# Substitutions in a minibinder against the Obg domain

The target is the Obg domain of the GTPase Obg from *Ehrlichia chaffeensis*.

Target sequence: MSFIDEAKVYLKAGNGGNGCSSFRREKFIEFGGPDGGNGGNGGNIVFATSNHINTLLYFRYKQHIKAENGNPGSGKKKSGSSGKDIIIKVPIGTQLYDEDGILIADLSSENQKVIVAQGGKGGTGNANYKTSTNRAPRYFTLGEAGEEKYITLKLKII

Starting binder sequence: MKELFAYFEVGDKTLAVKFENLKEIIDVEFIDKVYEELREKYSDPEEFAKEFKKRLEKAGVKVTIKIASPEDADEAIEKLIQ

Computed backbone of the complex, before any changes:
């Protein structure tokens, strides 16, 4: 068996959005209690098989794949929207390897999906830290970075 | 380990604070208790910040503080994030 179709790609899953950083007073009036929302999760990078695709040619033209970041939380307890996943279609029989040559996934079946790079978790806003000791708690966290990696795709040929 | 950020009002100033090395959720209740205890004893923002940092670091929480006017507090927090 020869591995004729092979591609190396950089993957960056989306970062999580920050928790709401609008703890500061709006304009002229301080609102009672925390009202910040969570950030959204970053988008994942998903590889899915398709029986309509039989080559890795796409990856000669697109070697950097970045999923959408999650959006920050907003006031009024509104969570930020999550970033959209990117779904990458590959032929049935595609294998994914990390930089150390270790098999990450063997996409050998129809309708198979695998998350290859996980989006970052959204940060939390001050609405989730409301406690008894401070009537207007002002805590928040940042979103987490999405996974970042290089992978090698190898298409097995009969 | 997540970084936690917060604002605290002391006198006519705002403390922008970054916390690191937090253990789970219980640390937030502890931080709130320390803040309330110290605001009864210290009205000067500089003295408060020094003691606040000291108390929290003794408990294993890494603390970075910027003291700002309320209107500058968001800029102060942004500098802590960077």
């Amino acid at each position: 068996m020869s591995f004729i179709d092979e591609a190396k790609v950089y993957l960056k899953a989306g970062n999580g959005g920050n928790g709401c950083s609008s703890f500061r007073r709006e304009k002229f009036i301080e609102f009672g209690g925390p009202d910040g929302g969570n950030g959204g999760n970053g988008g994942n990078i998903v590889f899915a098989t398709s029986n309509h695709i039989n080559t890795l040619l796409y990856f000669r033209y697109k070697q950097h794949i970045k999923a959408e970041n999650g959006n920050p939380g907003s006031g009024k307890k509104k969570s930020g929207s999550s970033g959209k996943d990117i779904i990458i279609k590959v032929p049935i029989g595609t294998q994914l390897y990390d930089e150390d040559g270790i098999l990450i996934a063997d996409l050998s079946s129809e309708n198979q999906k695998v998350i290859v790079a996980q989006g970052g978790k959204g940060g939390t806003g001050n609405a989730n830290y409301k406690t008894s000791t401070n009537r207007a708690p002002r805590y928040f966290t940042l979103g987490e970075a999405g996974e970042e990696k290089y992978i090698t795709l190898k298409l097995k040929i009969i | 380990m997540k970084e936690l950020f917060a604002y605290f009002e002391v006198g006519d100033k705002t403390l922008a604070v970054k916390f690191e090395n937090l253990k789970e959720i219980i640390d937030v209740e502890f931080i709130d208790k320390v803040y309330e205890e110290l605001r009864e004893k210290y009205s000067d923002p500089e003295e408060f910040a020094k003691e606040f940092k000291k108390r929290l670091e003794k408990a294993g929480v890494k603390v970075t503080i910027k003291i700002a006017s309320p209107e500058d507090a968001d800029e102060a927090i942004e500098k802590l994030i960077q």

Nothing here is measured in a laboratory: the structures are predicted, and each effect is judged by a computed score.

## 1. Glu29Met and Asp74Tyr

Glu29Met with Asp74Tyr scores level with the starting design, which remains the reference. On binder helix 3, Asp74 forms a salt bridge with target Arg24, whereas Tyr74 hydrogen-bonds to target Asn18. On helix 1, Glu29 rests against target Thr131, but Met29 only grazes target Thr133. Packing around target Tyr139 also thins, perhaps offset by new contacts elsewhere.

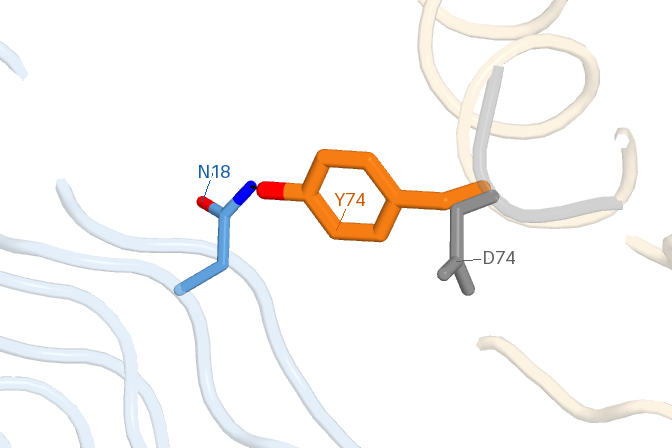
Asp74Tyr near target Asn18, with the old binder overlaid on the new pose, the old side chain gray, the new orange and the target residue blue. Only one of the repeated predictions is pictured each time, with dashes for its possible hydrogen bonds; a bond that most other predictions lack is treated as absent in the text.

## 2. Glu3Val

Glu3Val is predicted to be tolerated, without gain, and is not kept. Both side chains merely brush target Phe140 and Thr141 from a binder loop, suggesting that this position contributes little.

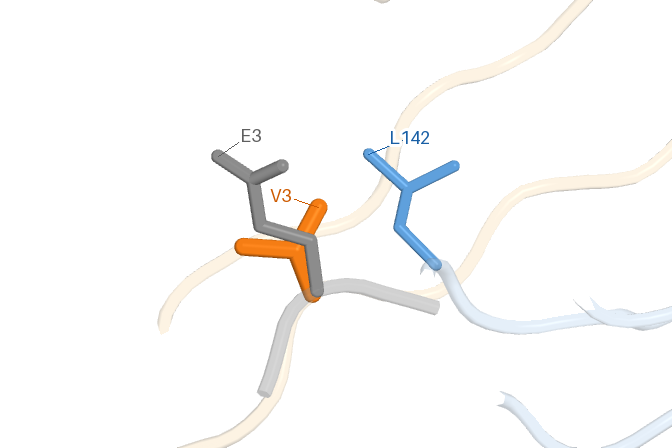
Glu3Val with target Leu142.

## 3. Leu4Tyr and Ile81Leu

Pairing Leu4Tyr with Ile81Leu leaves the score about the same, so the reference stands. Leu4, on binder strand 1, lies against target Tyr139; in a shifted pose, the larger tyrosine meets target Tyr129 and Thr141 instead. On helix 3, Leu81 preserves the hydrophobic contact of isoleucine with target Leu142.

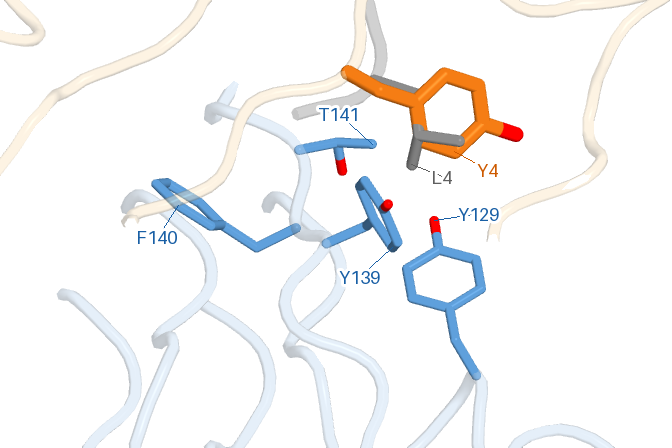
Leu4Tyr among target Tyr129, Tyr139, Phe140 and Thr141.

## 4. Ala6Leu and Tyr7Gly

Together, Ala6Leu and Tyr7Gly are predicted to diminish binding severely and are discarded. In the reference, binder Ala6 sits against target Arg138 and Tyr139, while binder Tyr7 contacts target Phe23 and makes a backbone hydrogen bond to target Arg138. The mutant cannot be placed reliably. Leucine may crowd the interface, or flexible glycine may loosen strand 1, but their effects cannot be separated.

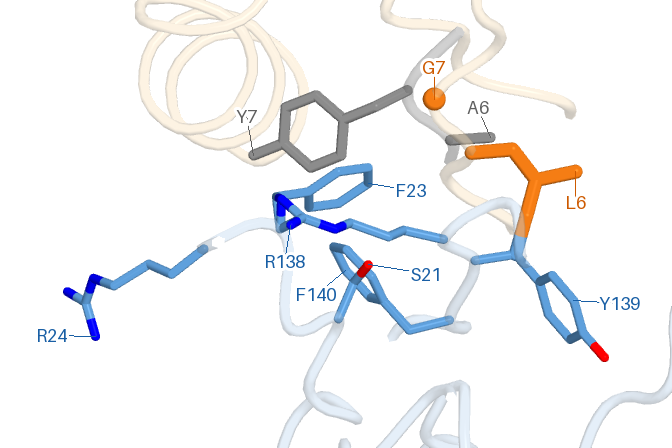
Ala6Leu and Tyr7Gly with target residues including Phe23, Arg138 and Tyr139.

## 5. Thr14Val and Val28Thr

The combination of Thr14Val and Val28Thr is predicted to boost binding and becomes the reference. On binder strand 2, Thr14 has no persistent partner, whereas nonpolar Val14 meets the ring of target Phe23. On helix 1, Thr28 retains valine's contact with target Tyr139 and adds target Tyr129.

The pose shifts, letting binder Tyr7 hydrogen-bond to the backbone of target Ser21 and bringing binder Phe8 and Asp32 against target Pro137. Broader coverage of the target's rings plausibly helps, though neither substitution can take sole credit.

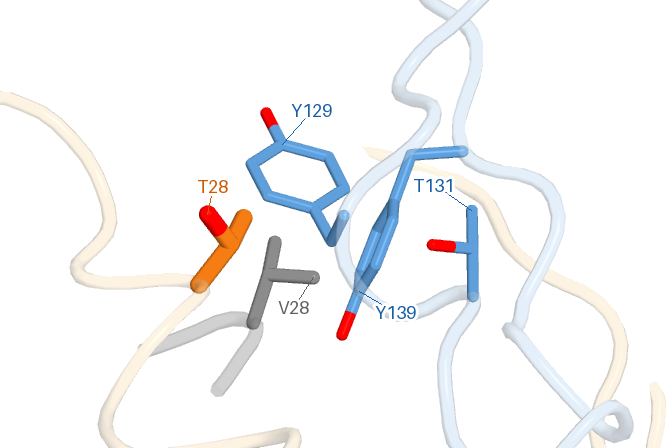
Val28Thr with target Tyr129, Thr131 and Tyr139.

## 6. Leu4Val and Phe5Trp

The mutant carrying Leu4Val and Phe5Trp scores far below the reference and is dropped. Before the change, binder Leu4 touches target Tyr139, and binder Phe5 lies against target Phe140 and Leu142, its backbone hydrogen-bonded to that of Phe140. No dependable pose emerges afterward. The bulky indole may disrupt this strand pairing, although the shorter valine could also contribute.

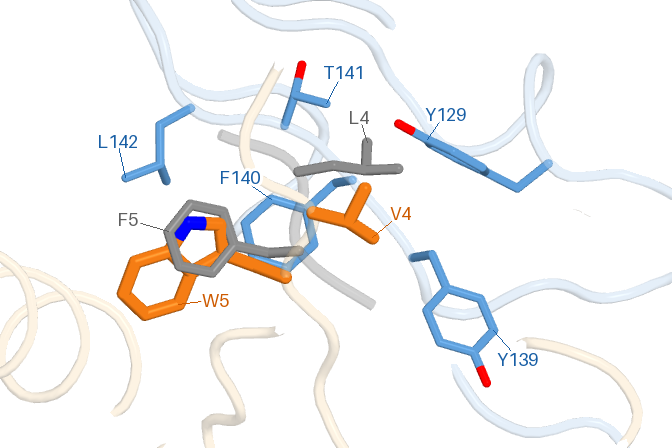
Leu4Val and Phe5Trp with target residues including Tyr139, Phe140 and Leu142.

## 7. Leu4Phe and Glu36Met

With Leu4Phe and Glu36Met, the binder is inferior by the score, and neither is retained. Binder Phe4 leaves target Tyr139 for Tyr129 and Thr141, while Met36 on helix 1 loses glutamate's faint touch on target Thr133. The pose moves, breaking several contacts acquired in mutant 5, including the bond from binder Tyr7 to target Ser21. This may explain why Leu4Tyr, tried before those contacts existed, fares differently.

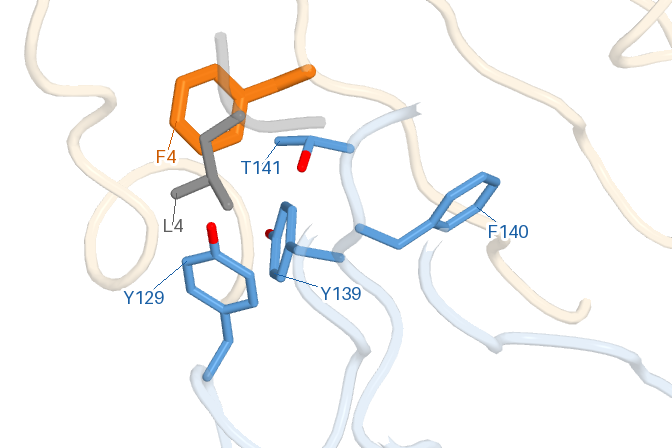
Leu4Phe among target Tyr129, Tyr139, Phe140 and Thr141.

## 8. Ala6Glu and Glu36Arg

Ala6Glu plus Glu36Arg is predicted to be neutral, leaving the reference unchanged. Where binder Ala6 touches only target Tyr139, Glu6 adds a salt bridge to target Arg135 and hydrogen bonds to the target backbone at Arg138 and Tyr139. Binder Arg36 settles against target Thr133. Binder Phe8, however, loses target Pro137 and Tyr139, so lost packing may cancel the polar gains.

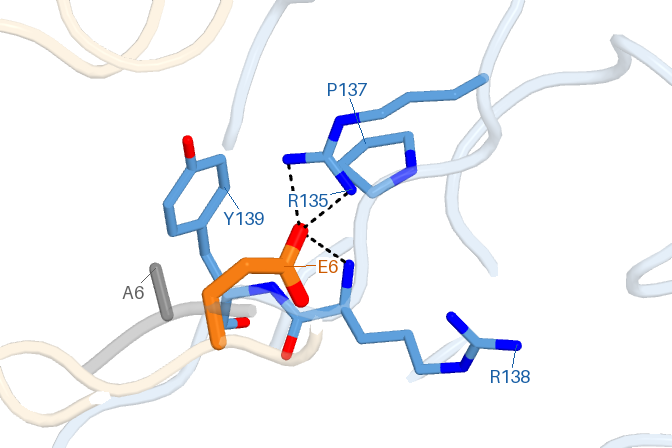
Ala6Glu with target Arg135, Pro137, Arg138 and Tyr139.

## 9. Tyr7Thr

Tyr7Thr scores on a par with the reference and is not adopted. Threonine gives up the hydrogen bond to target Ser21 but keeps both the contact with target Phe23 and the backbone pairing with target Arg138. The binder's ring thus seems dispensable when replaced by a residue that, unlike glycine, favors a strand.

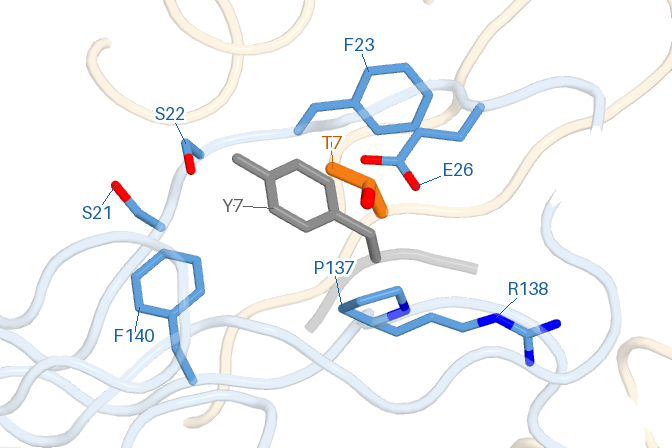
Tyr7Thr with target residues including Ser21, Phe23 and Arg138.

## 10. Leu4Ile and Ala73Val

Leu4Ile combined with Ala73Val is predicted to be damaging, and the reference stays. Binder Ile4 keeps target Tyr139 and adds Tyr129. On helix 3, Ala73 fits against target Phe23, but Val73 loses that contact and only skims target Arg25. As in mutant 7, the pose shifts and sheds contacts gained in mutant 5; either β-branched side chain might be responsible.

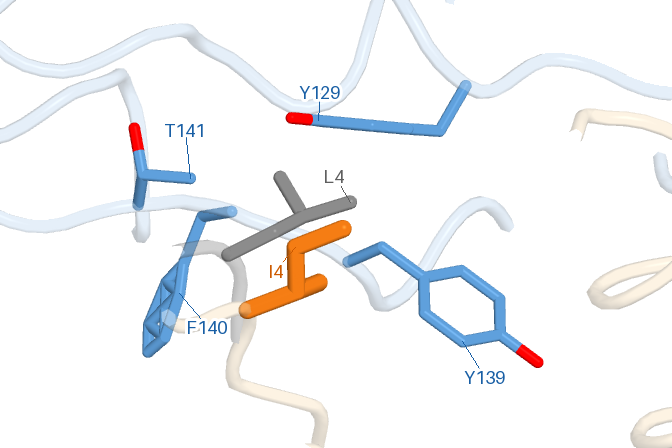
Leu4Ile among target Tyr129, Tyr139, Phe140 and Thr141.

## 11. Asp32Leu

Asp32Leu scores below the reference and is set aside. From binder helix 1, Asp32 contacts target Pro137 and hydrogen-bonds to target Tyr139. Leucine still reaches Pro137 and adds target Tyr129, but its side chain cannot form that bond. Hydrophobic packing appears to be a poor replacement for a polar partner to Tyr139.

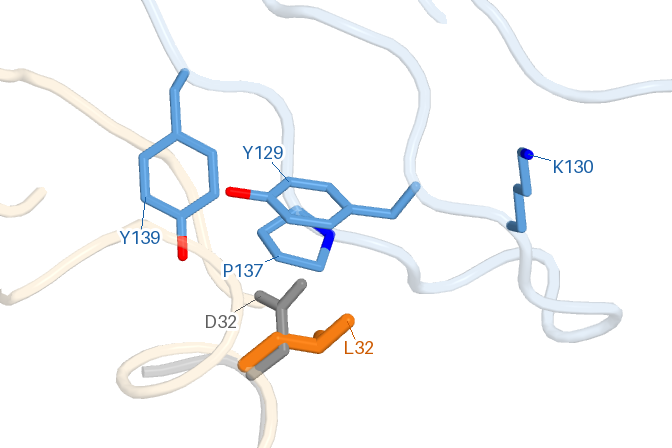
Asp32Leu with target Tyr129, Lys130, Pro137 and Tyr139.

## 12. Thr64Ser and Ile77Met

Thr64Ser and Ile77Met yield a mutant that is superior by the score and takes over as the reference. Binder position 64, on strand 3, has no lasting target contact with either residue. On helix 3, Met77 lies against target Phe140, as isoleucine does. Flexible methionine may fit the ring better, and binder Tyr7 gains contact with target Ser22, but neither substitution is tested alone.

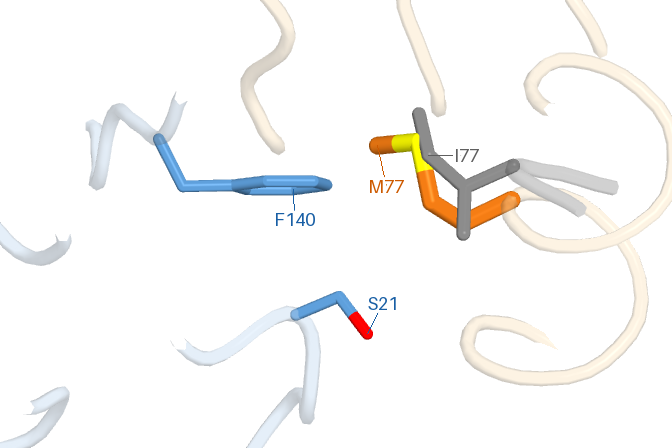
Ile77Met with target Ser21 and Phe140.

## 13. Ile25Asp

Ile25Asp makes no appreciable difference to predicted binding and is not carried forward. Neither residue in this binder loop engages the target consistently, which probably explains why the added charge is tolerated.

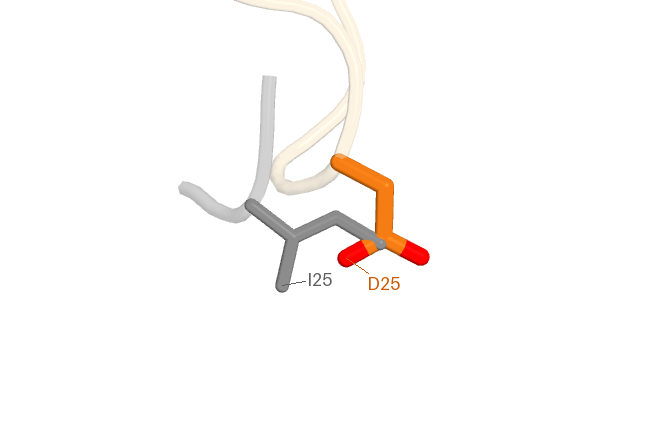
Ile25Asp, with no target residue close enough to draw.

## 14. Arg39Lys

Arg39Lys is predicted to be tolerated but does not displace the reference. On binder helix 1, Arg39 lies against the likewise positive target Arg135, whereas Lys39 has no stable contact. Relief of repulsion may balance the lost packing.

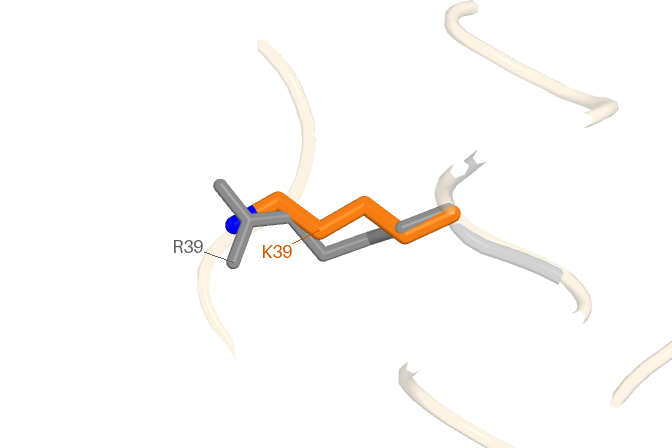
Arg39Lys, with the old binder overlaid on the new pose and no target residue near enough to show.

## 15. Ile26Val and Asp27Asn

Ile26Val with Asp27Asn is equivalent by the score, so the reference holds. One shortens a side chain and the other removes a charge, both in a binder loop where neither position makes sustained target contact before or after.

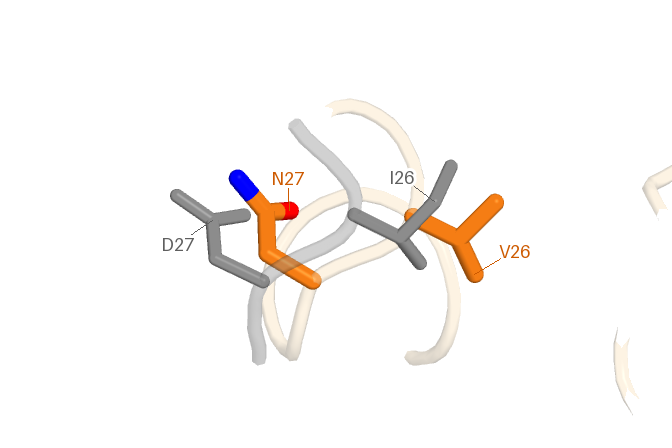
Ile26Val and Asp27Asn, with no target residue within drawing range.

## 16. Phe8Met

Phe8Met is predicted to be slightly advantageous and is kept. On binder strand 1, Phe8 touches target Pro137 and Tyr139, while methionine retains only Pro137. Neighboring binder Glu9 switches a salt bridge from target Arg135 to Arg138, and binder Thr28 regains target Tyr129, lost in mutant 12. The small benefit may come from these adjustments.

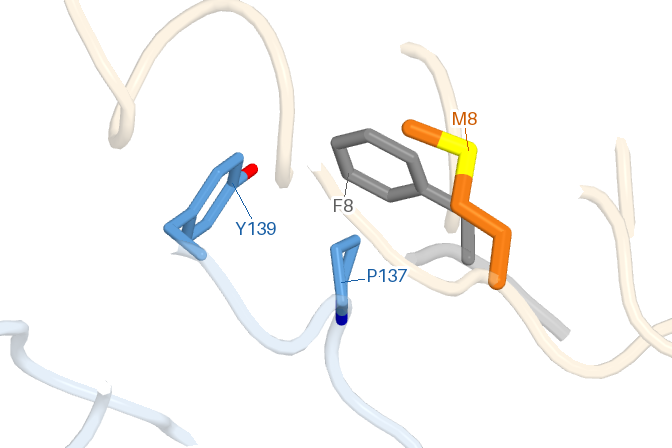
Phe8Met with target Pro137 and Tyr139.

## What the target wants from a binder

The best design is mutant 16, carrying Phe8Met, Thr14Val, Val28Thr, Thr64Ser and Ile77Met. It scores far above the start, and its interface is predicted with moderate confidence.

Final binder sequence: MKELFAYMEVGDKVLAVKFENLKEIIDTEFIDKVYEELREKYSDPEEFAKEFKKRLEKAGVKVSIKIASPEDADEAMEKLIQ

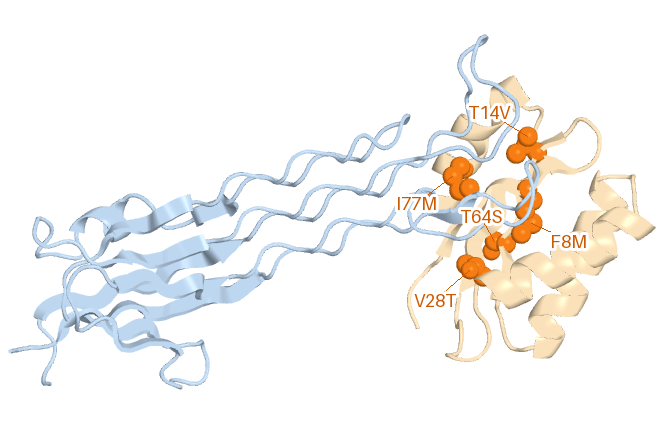
The final complex, with the target pale blue, the binder pale orange and side chains that differ from the start as orange spheres.

The predictions favor a binder strand that pairs, through the backbone at positions 5 and 7, with target Phe140 and Arg138. Along that strand they support keeping Leu4 and Phe5, accept tyrosine or threonine at 7, and slightly prefer methionine at 8. Binder Glu9 complements the positive charges of target Arg25 and Arg138.

Around the strand, the favored design covers the target's hydrophobic side chains: binder Val14 and Ala73 meet target Phe23, binder Met77 meets target Phe140, and isoleucine or leucine at binder position 81 meets target Leu142. Helix 1 supplies a compact Thr28 against target Tyr129 and Tyr139, and a hydrogen-bonding Asp32 for the latter.

The predictions disfavor leucine at binder position 32, as well as the pairs Leu4Phe with Glu36Met and Leu4Ile with Ala73Val. They weigh most heavily against two changes at the heart of the paired strand: Ala6Leu with Tyr7Gly, and Leu4Val with Phe5Trp.